Engineer: The target is a bacterial copper chaperone: MTITLTVNGMNCGHCTQTITKAIMAIDAKATVETDIPSKTVKVSTEVDREKISAAVVDAGYDVLSIV

The starting antibody Fv, with heavy (HC) and light (LC) chains each numbered sequentially, is: VH: QVQLVQSGAEVKKPGASVKVSCKGSGYTFTDYVMHWVRQAPGQRLEWIGEIIPADGSTKYNQKFKGRVTLTVDISASTAYMELSSLRSEDTAVYYCARGRPVGSTSGKFRIWGQGTLVTVSS VL: DVVMTQSPLSLPVTPGEPASISCRSSQSLLDSDGYNYLNWYLQKPGQSPQLLIYGGAYRASGVPDRFSGSGSGTDFTLKISRVEAEDVGVYYCMQTLQLPPTFGQGTKVEIK

All structures and binding effects discussed here are predicted rather than measured.

The first step combines HC P101A, T105N and R110S in CDR-H3. How does it fare?

Analyst: It ranks worse than the start, which remains the working design. Originally, HC P101 rests against target G60 and Y61, HC T105 hydrogen-bonds to target N11, and HC R110 forms a salt bridge with target D58. The variant has no reliable pose, and the blame can't be assigned to any one swap.

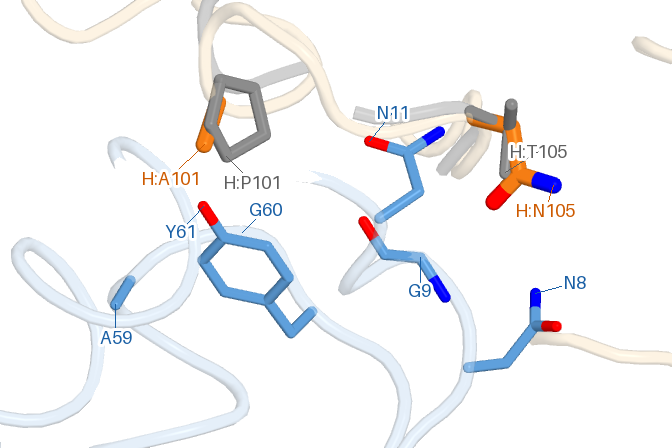
HC P101A and T105N beside target N8, G9, N11, A59, G60 and Y61, with old side chains gray, new ones orange and target residues blue. Throughout, dashed lines are the polar contacts of just the one model drawn; the text follows the consensus of the predictions, so the two can differ.

Engineer: What about HC K108P, in the same loop?

Analyst: That swap is expected to reduce affinity. The lysine hydrogen-bonds to the backbone of target G60 and Y61 and pairs with D62, whereas proline only grazes D62. HC S106 also loses its bonds to target G60 and D62, and the HC R110 salt bridge shifts from target D58 to D62. Proline's restricted backbone may disturb the surrounding loop.

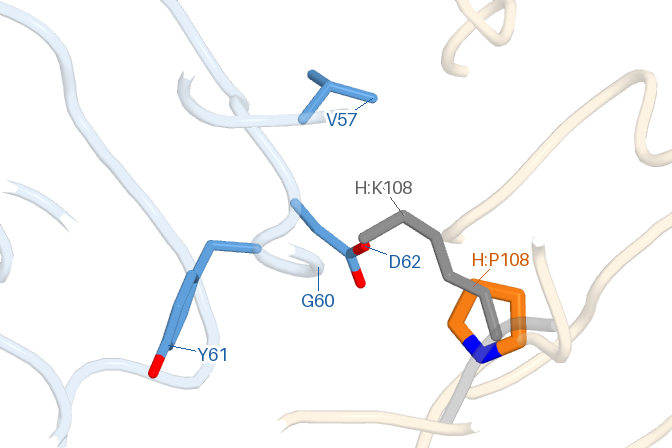
HC K108P with target V57, G60, Y61 and D62.

Engineer: And LC Y54W, in the framework?

Analyst: It ranks far worse. The tyrosine lies against target D62 and V63 and hydrogen-bonds to the V63 backbone. Tryptophan is bulkier and lacks the hydroxyl, so it plausibly fits poorly, though the variant's pose is too uncertain to confirm that.

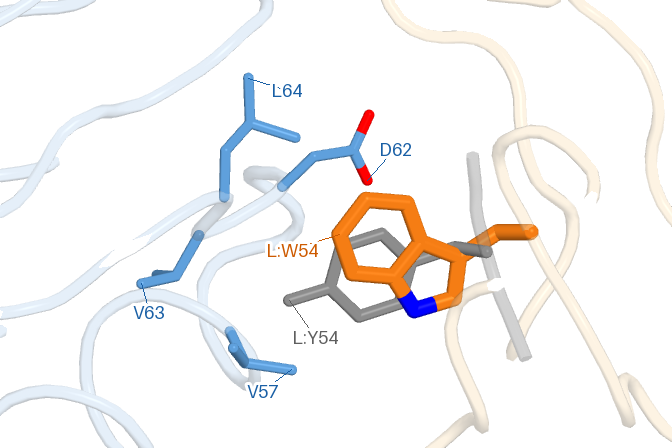
LC Y54W with target V57, D62, V63 and L64.

Engineer: What does LC Y35T do in CDR-L1?

Analyst: It is expected to hurt badly. The tyrosine spans target strand residues N8, D62 and L64, hydrogen-bonding to D62. No dependable pose emerges with threonine, which has a hydroxyl but probably lacks the reach and broad surface of the ring.

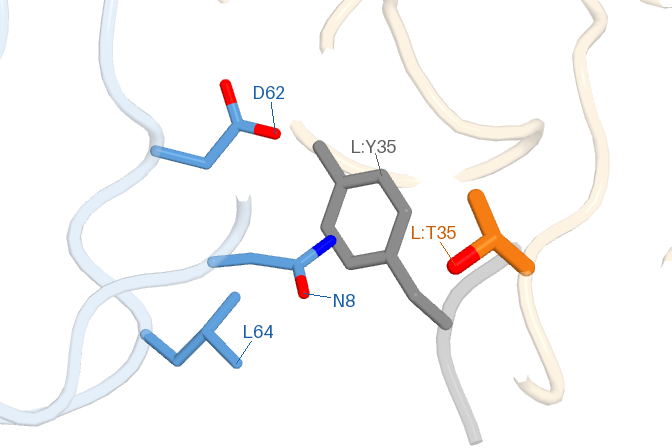
LC Y35T with target N8, D62 and L64.

Engineer: Suppose HC G103S in CDR-H3 comes with LC D33E and Y37T in CDR-L1.

Analyst: Together they rank worse. Beforehand, HC G103 brushes target N11, C12 and C15, the LC D33 backbone hydrogen-bonds to target K39, and LC Y37 just reaches target N8. The variant can't be placed with confidence, so the responsible swap is unclear.

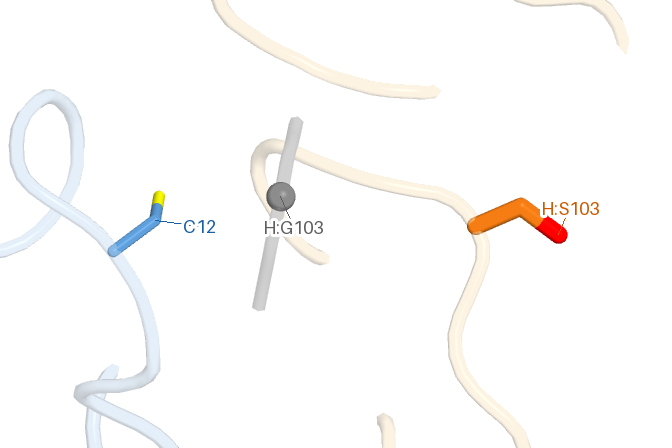
HC G103S near target C12, with the variant laid onto the earlier design's pose.

Engineer: How does HC T105H compare?

Analyst: Histidine is expected to reduce affinity. Like threonine, it touches target N11 and hydrogen-bonds to it through the side chain, but the bond from the binder's backbone to N11 disappears. The larger residue may keep that backbone from settling against the target loop.

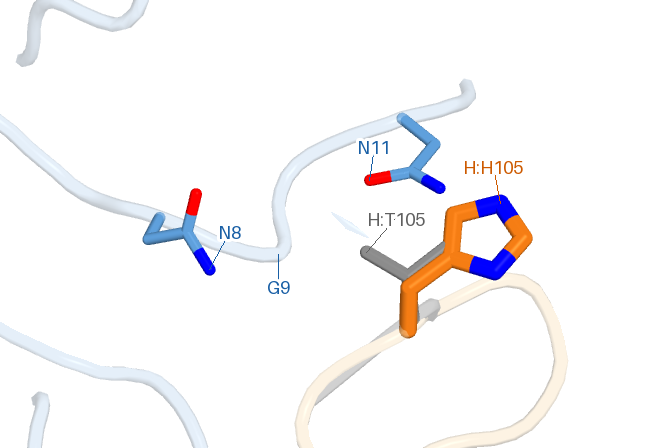
HC T105H with target N8, G9 and N11.

Engineer: Over in CDR-H1, what happens with HC Y32G?

Analyst: This step ranks far worse. The tyrosine sits against target helix residue A59 and hydrogen-bonds to its backbone. Glycine has no side chain for either job, a likely explanation, although the resulting pose is uncertain.

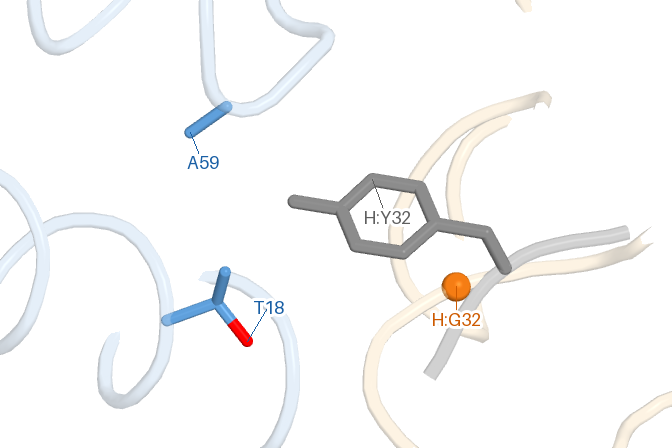
HC Y32G with target T18 and A59.

Engineer: And HC R110N, back in CDR-H3?

Analyst: It is expected to enhance affinity and joins the working design. Arginine's packing and salt bridge with target D58 give way to hydrogen bonds from asparagine to the backbone of target V57 and D58. HC S104 also gains contact with target Y61. A short amide seems to suit the backbone of this helix well enough to outweigh the lost charge pair.

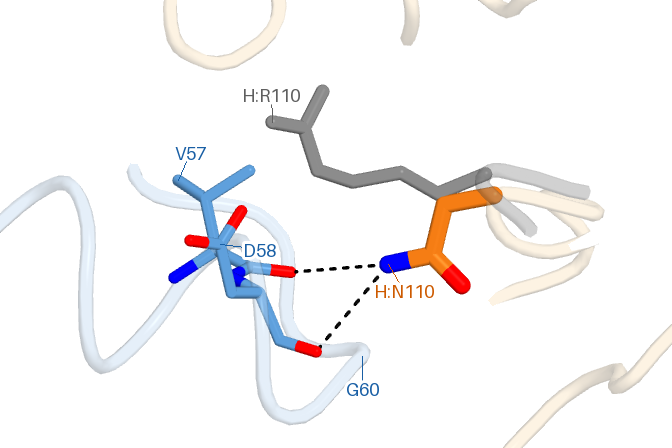
HC R110N with target V57, D58 and G60.

Engineer: On that design, what does HC G103Y do?

Analyst: It ranks worse, so glycine stays. Where glycine only skims target N11, C12 and C15, the tyrosine residue leans on C12 and H14 and bonds through its backbone to N11. However, HC D31 loses its contact with target H14. The ring may displace a useful neighbour, so new contacts needn't mean a net gain.

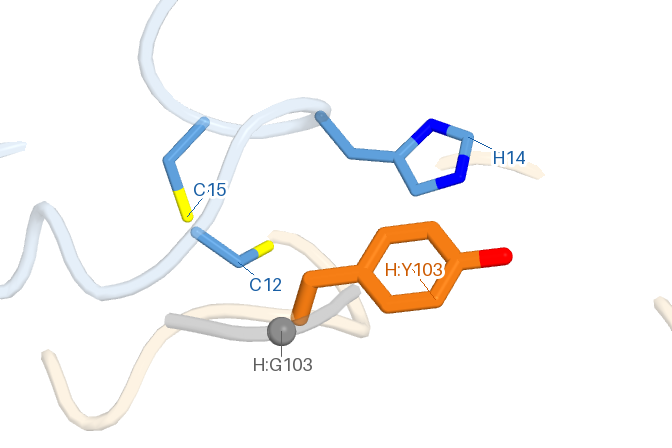
HC G103Y with target C12, H14 and C15.

Engineer: What about LC D33E by itself?

Analyst: It is expected to help and is carried forward alongside HC R110N. In the working design, aspartate lightly touches target N8 and K39, and glutamate makes only faint contact with K39. A longer acid might approach that lysine's positive charge more easily, but these contacts don't explain the gain.

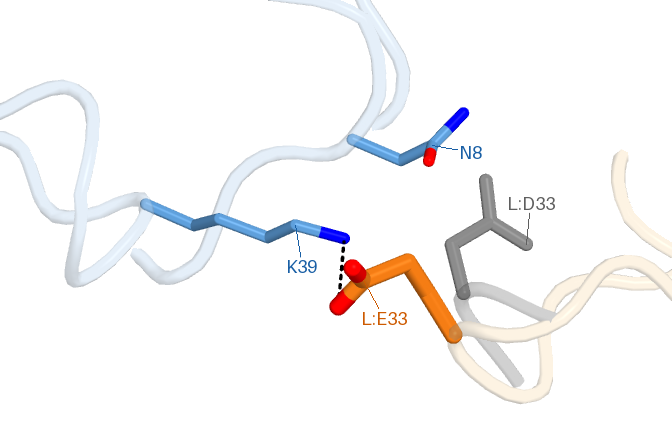
LC D33E with target N8 and K39.

Engineer: How does HC K108G fare?

Analyst: The swap is expected to reduce affinity sharply. It removes the side chain that lies against target G60, bonds to the G60 and Y61 backbone, and pairs with D62. There is no trustworthy pose for the variant, but an empty space and a floppier loop are plausible costs.

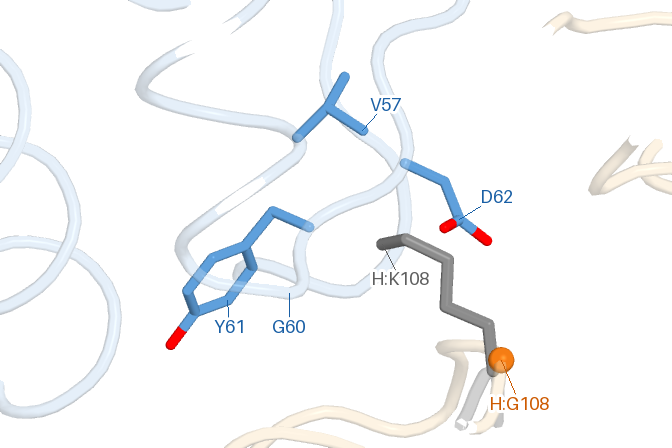
HC K108G with target V57, G60, Y61 and D62.

Engineer: And HC G103Y, now with LC E33 present?

Analyst: Again it ranks worse. Glycine's light touch is replaced by a ring against target C12 and H14, and HC D31 again loses target H14. This time HC T105 also loses its backbone bond to target N11, while LC S61 gains a hydrogen bond to target D58. The repeat suggests that this spot accommodates a large ring poorly.

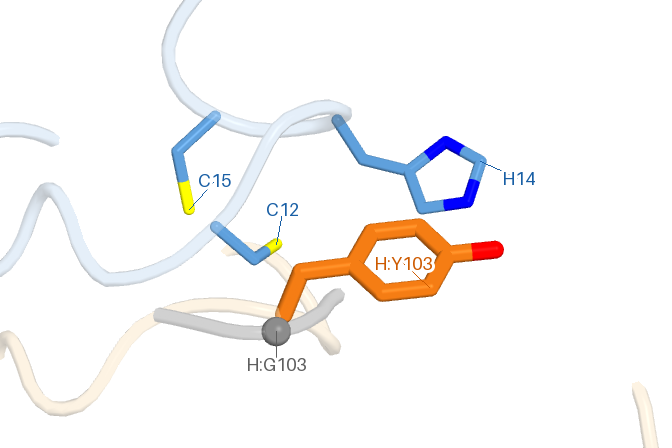
HC G103Y with target C12, H14 and C15.

Engineer: Take HC T28I in CDR-H1, HC G103V, and LC Y58F in CDR-L2. What follows?

Analyst: That combination is expected to hurt greatly. Before the swaps, HC T28 grazes target K21, HC G103 skims target N11, C12 and C15, and LC Y58 rests on target L64. Valine could crowd the loop, but with an unreliable pose and simultaneous swaps, the cause remains open.

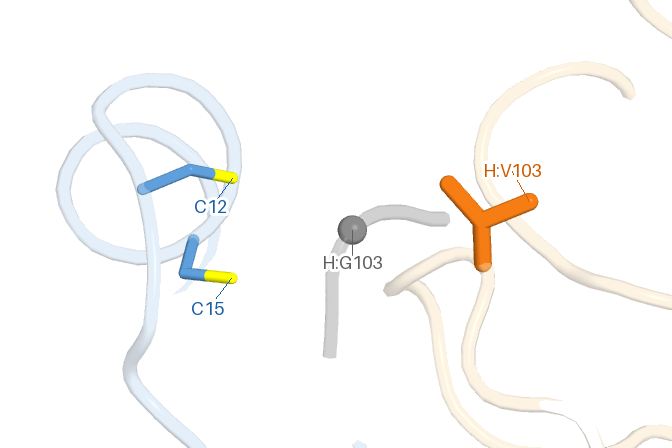
HC G103V near target C12 and C15, with the variant laid onto the earlier design's pose.

Engineer: What of LC E33R and Y35F, with LC S61L in CDR-L2?

Analyst: They rank far worse. Phenylalanine keeps the ring contacts with target N8, D62 and L64 but loses the hydrogen bond to D62. Arginine brings a positive charge near target K39, and leucine firms up a faint contact with target A54. Elsewhere, HC T105 loses its backbone bond to target N11, HC N110 its bond to target V57, and LC Y54 its packing against target V63. The missing hydroxyl and charge repulsion are both suspects, though neither is isolated.

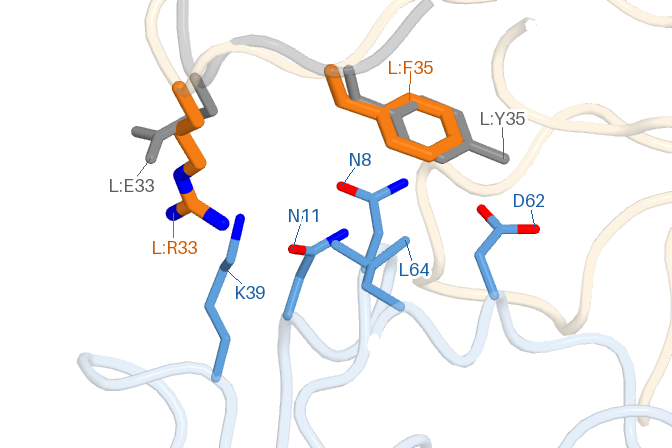
LC Y35F and E33R with target N8, N11, K39, D62 and L64.

Engineer: How does LC Y35T do on the current working design?

Analyst: As before, it is expected to reduce affinity greatly, and the pose is unresolved. Losing the tyrosine's coverage of target N8, D62 and L64, along with its hydrogen bond to D62, appears costly in this background too.

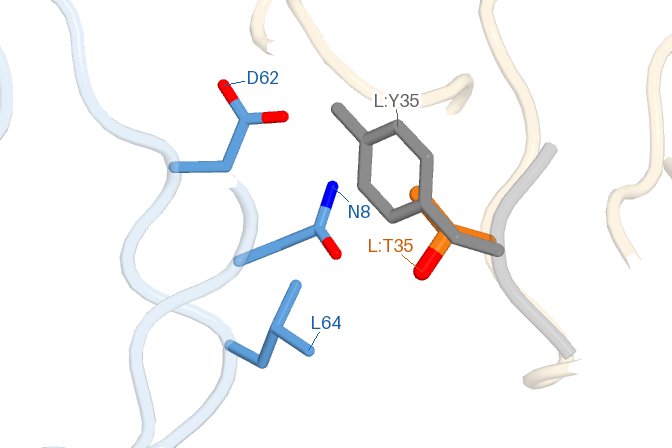
LC Y35T with target N8, D62 and L64.

Engineer: And HC K108M, with LC L29V in CDR-L1 and LC A60L in CDR-L2?

Analyst: This step ranks far better, and all three swaps enter the working design. Methionine gives up lysine's salt bridge and hydrogen bonds, instead nestling against target V57, G60 and D62. LC position 29 has no lasting target contact before or after, while LC L60 newly brushes target V57.

Nearby, the backbones of HC G103 and G107 gain hydrogen bonds to target N11 and D62 respectively, and HC T105 gains packing against target N11. HC D31 loses contact with target H14, and HC N110 its bond to target V57. Methionine may fill space that proline and glycine cannot, without lysine's cost of shedding water from a charge. Still, the LC swaps could share the credit.

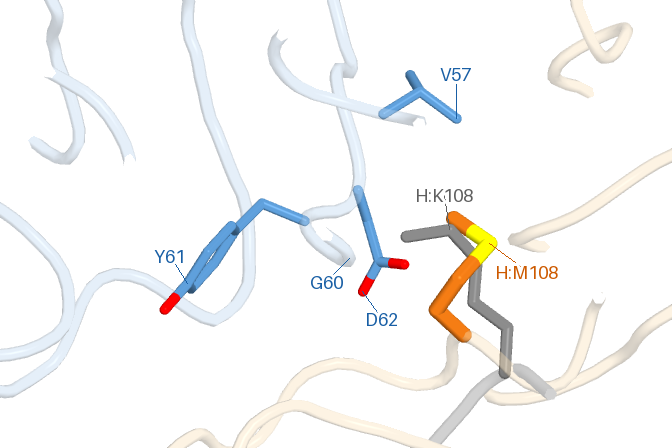
HC K108M with target V57, G60, Y61 and D62.

Engineer: Which design is best overall?

Analyst: The one carrying HC K108M and R110N with LC L29V, D33E and A60L. It ranks far better than the start and has a confidently predicted interface. Its sequence is: VH: QVQLVQSGAEVKKPGASVKVSCKGSGYTFTDYVMHWVRQAPGQRLEWIGEIIPADGSTKYNQKFKGRVTLTVDISASTAYMELSSLRSEDTAVYYCARGRPVGSTSGMFNIWGQGTLVTVSS VL: DVVMTQSPLSLPVTPGEPASISCRSSQSVLDSEGYNYLNWYLQKPGQSPQLLIYGGAYRLSGVPDRFSGSGSGTDFTLKISRVEAEDVGVYYCMQTLQLPPTFGQGTKVEIK

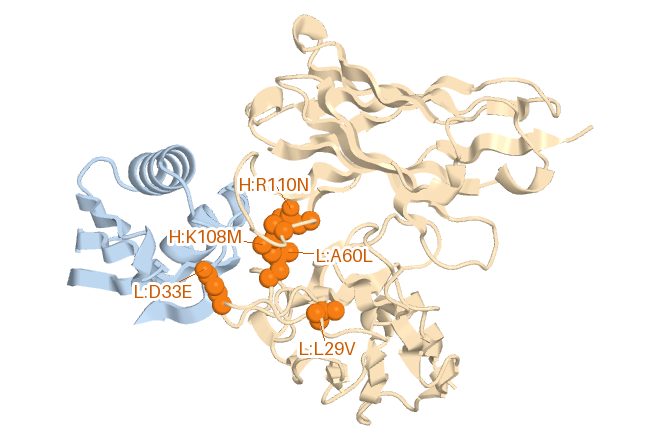
The whole final complex, with the target pale blue, the binder pale orange and side chains that differ from the start as orange spheres.

Engineer: So what does this target want from a binder?

Analyst: The predictions favor tyrosines along target A59 to L64, where a ring can pack and a hydroxyl can hydrogen-bond. HC Y32 meets target A59, LC Y35 covers target N8, D62 and L64, and LC Y54 meets target D62 and V63.

In CDR-H3, they favor small residues facing the target's G9 to C12 loop, namely HC G103, S104 and T105. HC P101, S106 and G107 engage target G60 to D62, and HC R98 bonds to the target D58 backbone. HC 108 appears to need a long, flexible side chain, with methionine ranking best in the company of LC V29 and L60. Asparagine is preferred to arginine at HC 110, although it isn't among the final model's main contacts. Glutamate is favored at LC 33, where it ends up in a salt bridge with target K39.

The predictions argue against shrinking HC Y32 or LC Y35, enlarging LC Y54, putting rings at HC 103 or 105, and placing glycine or proline at HC 108.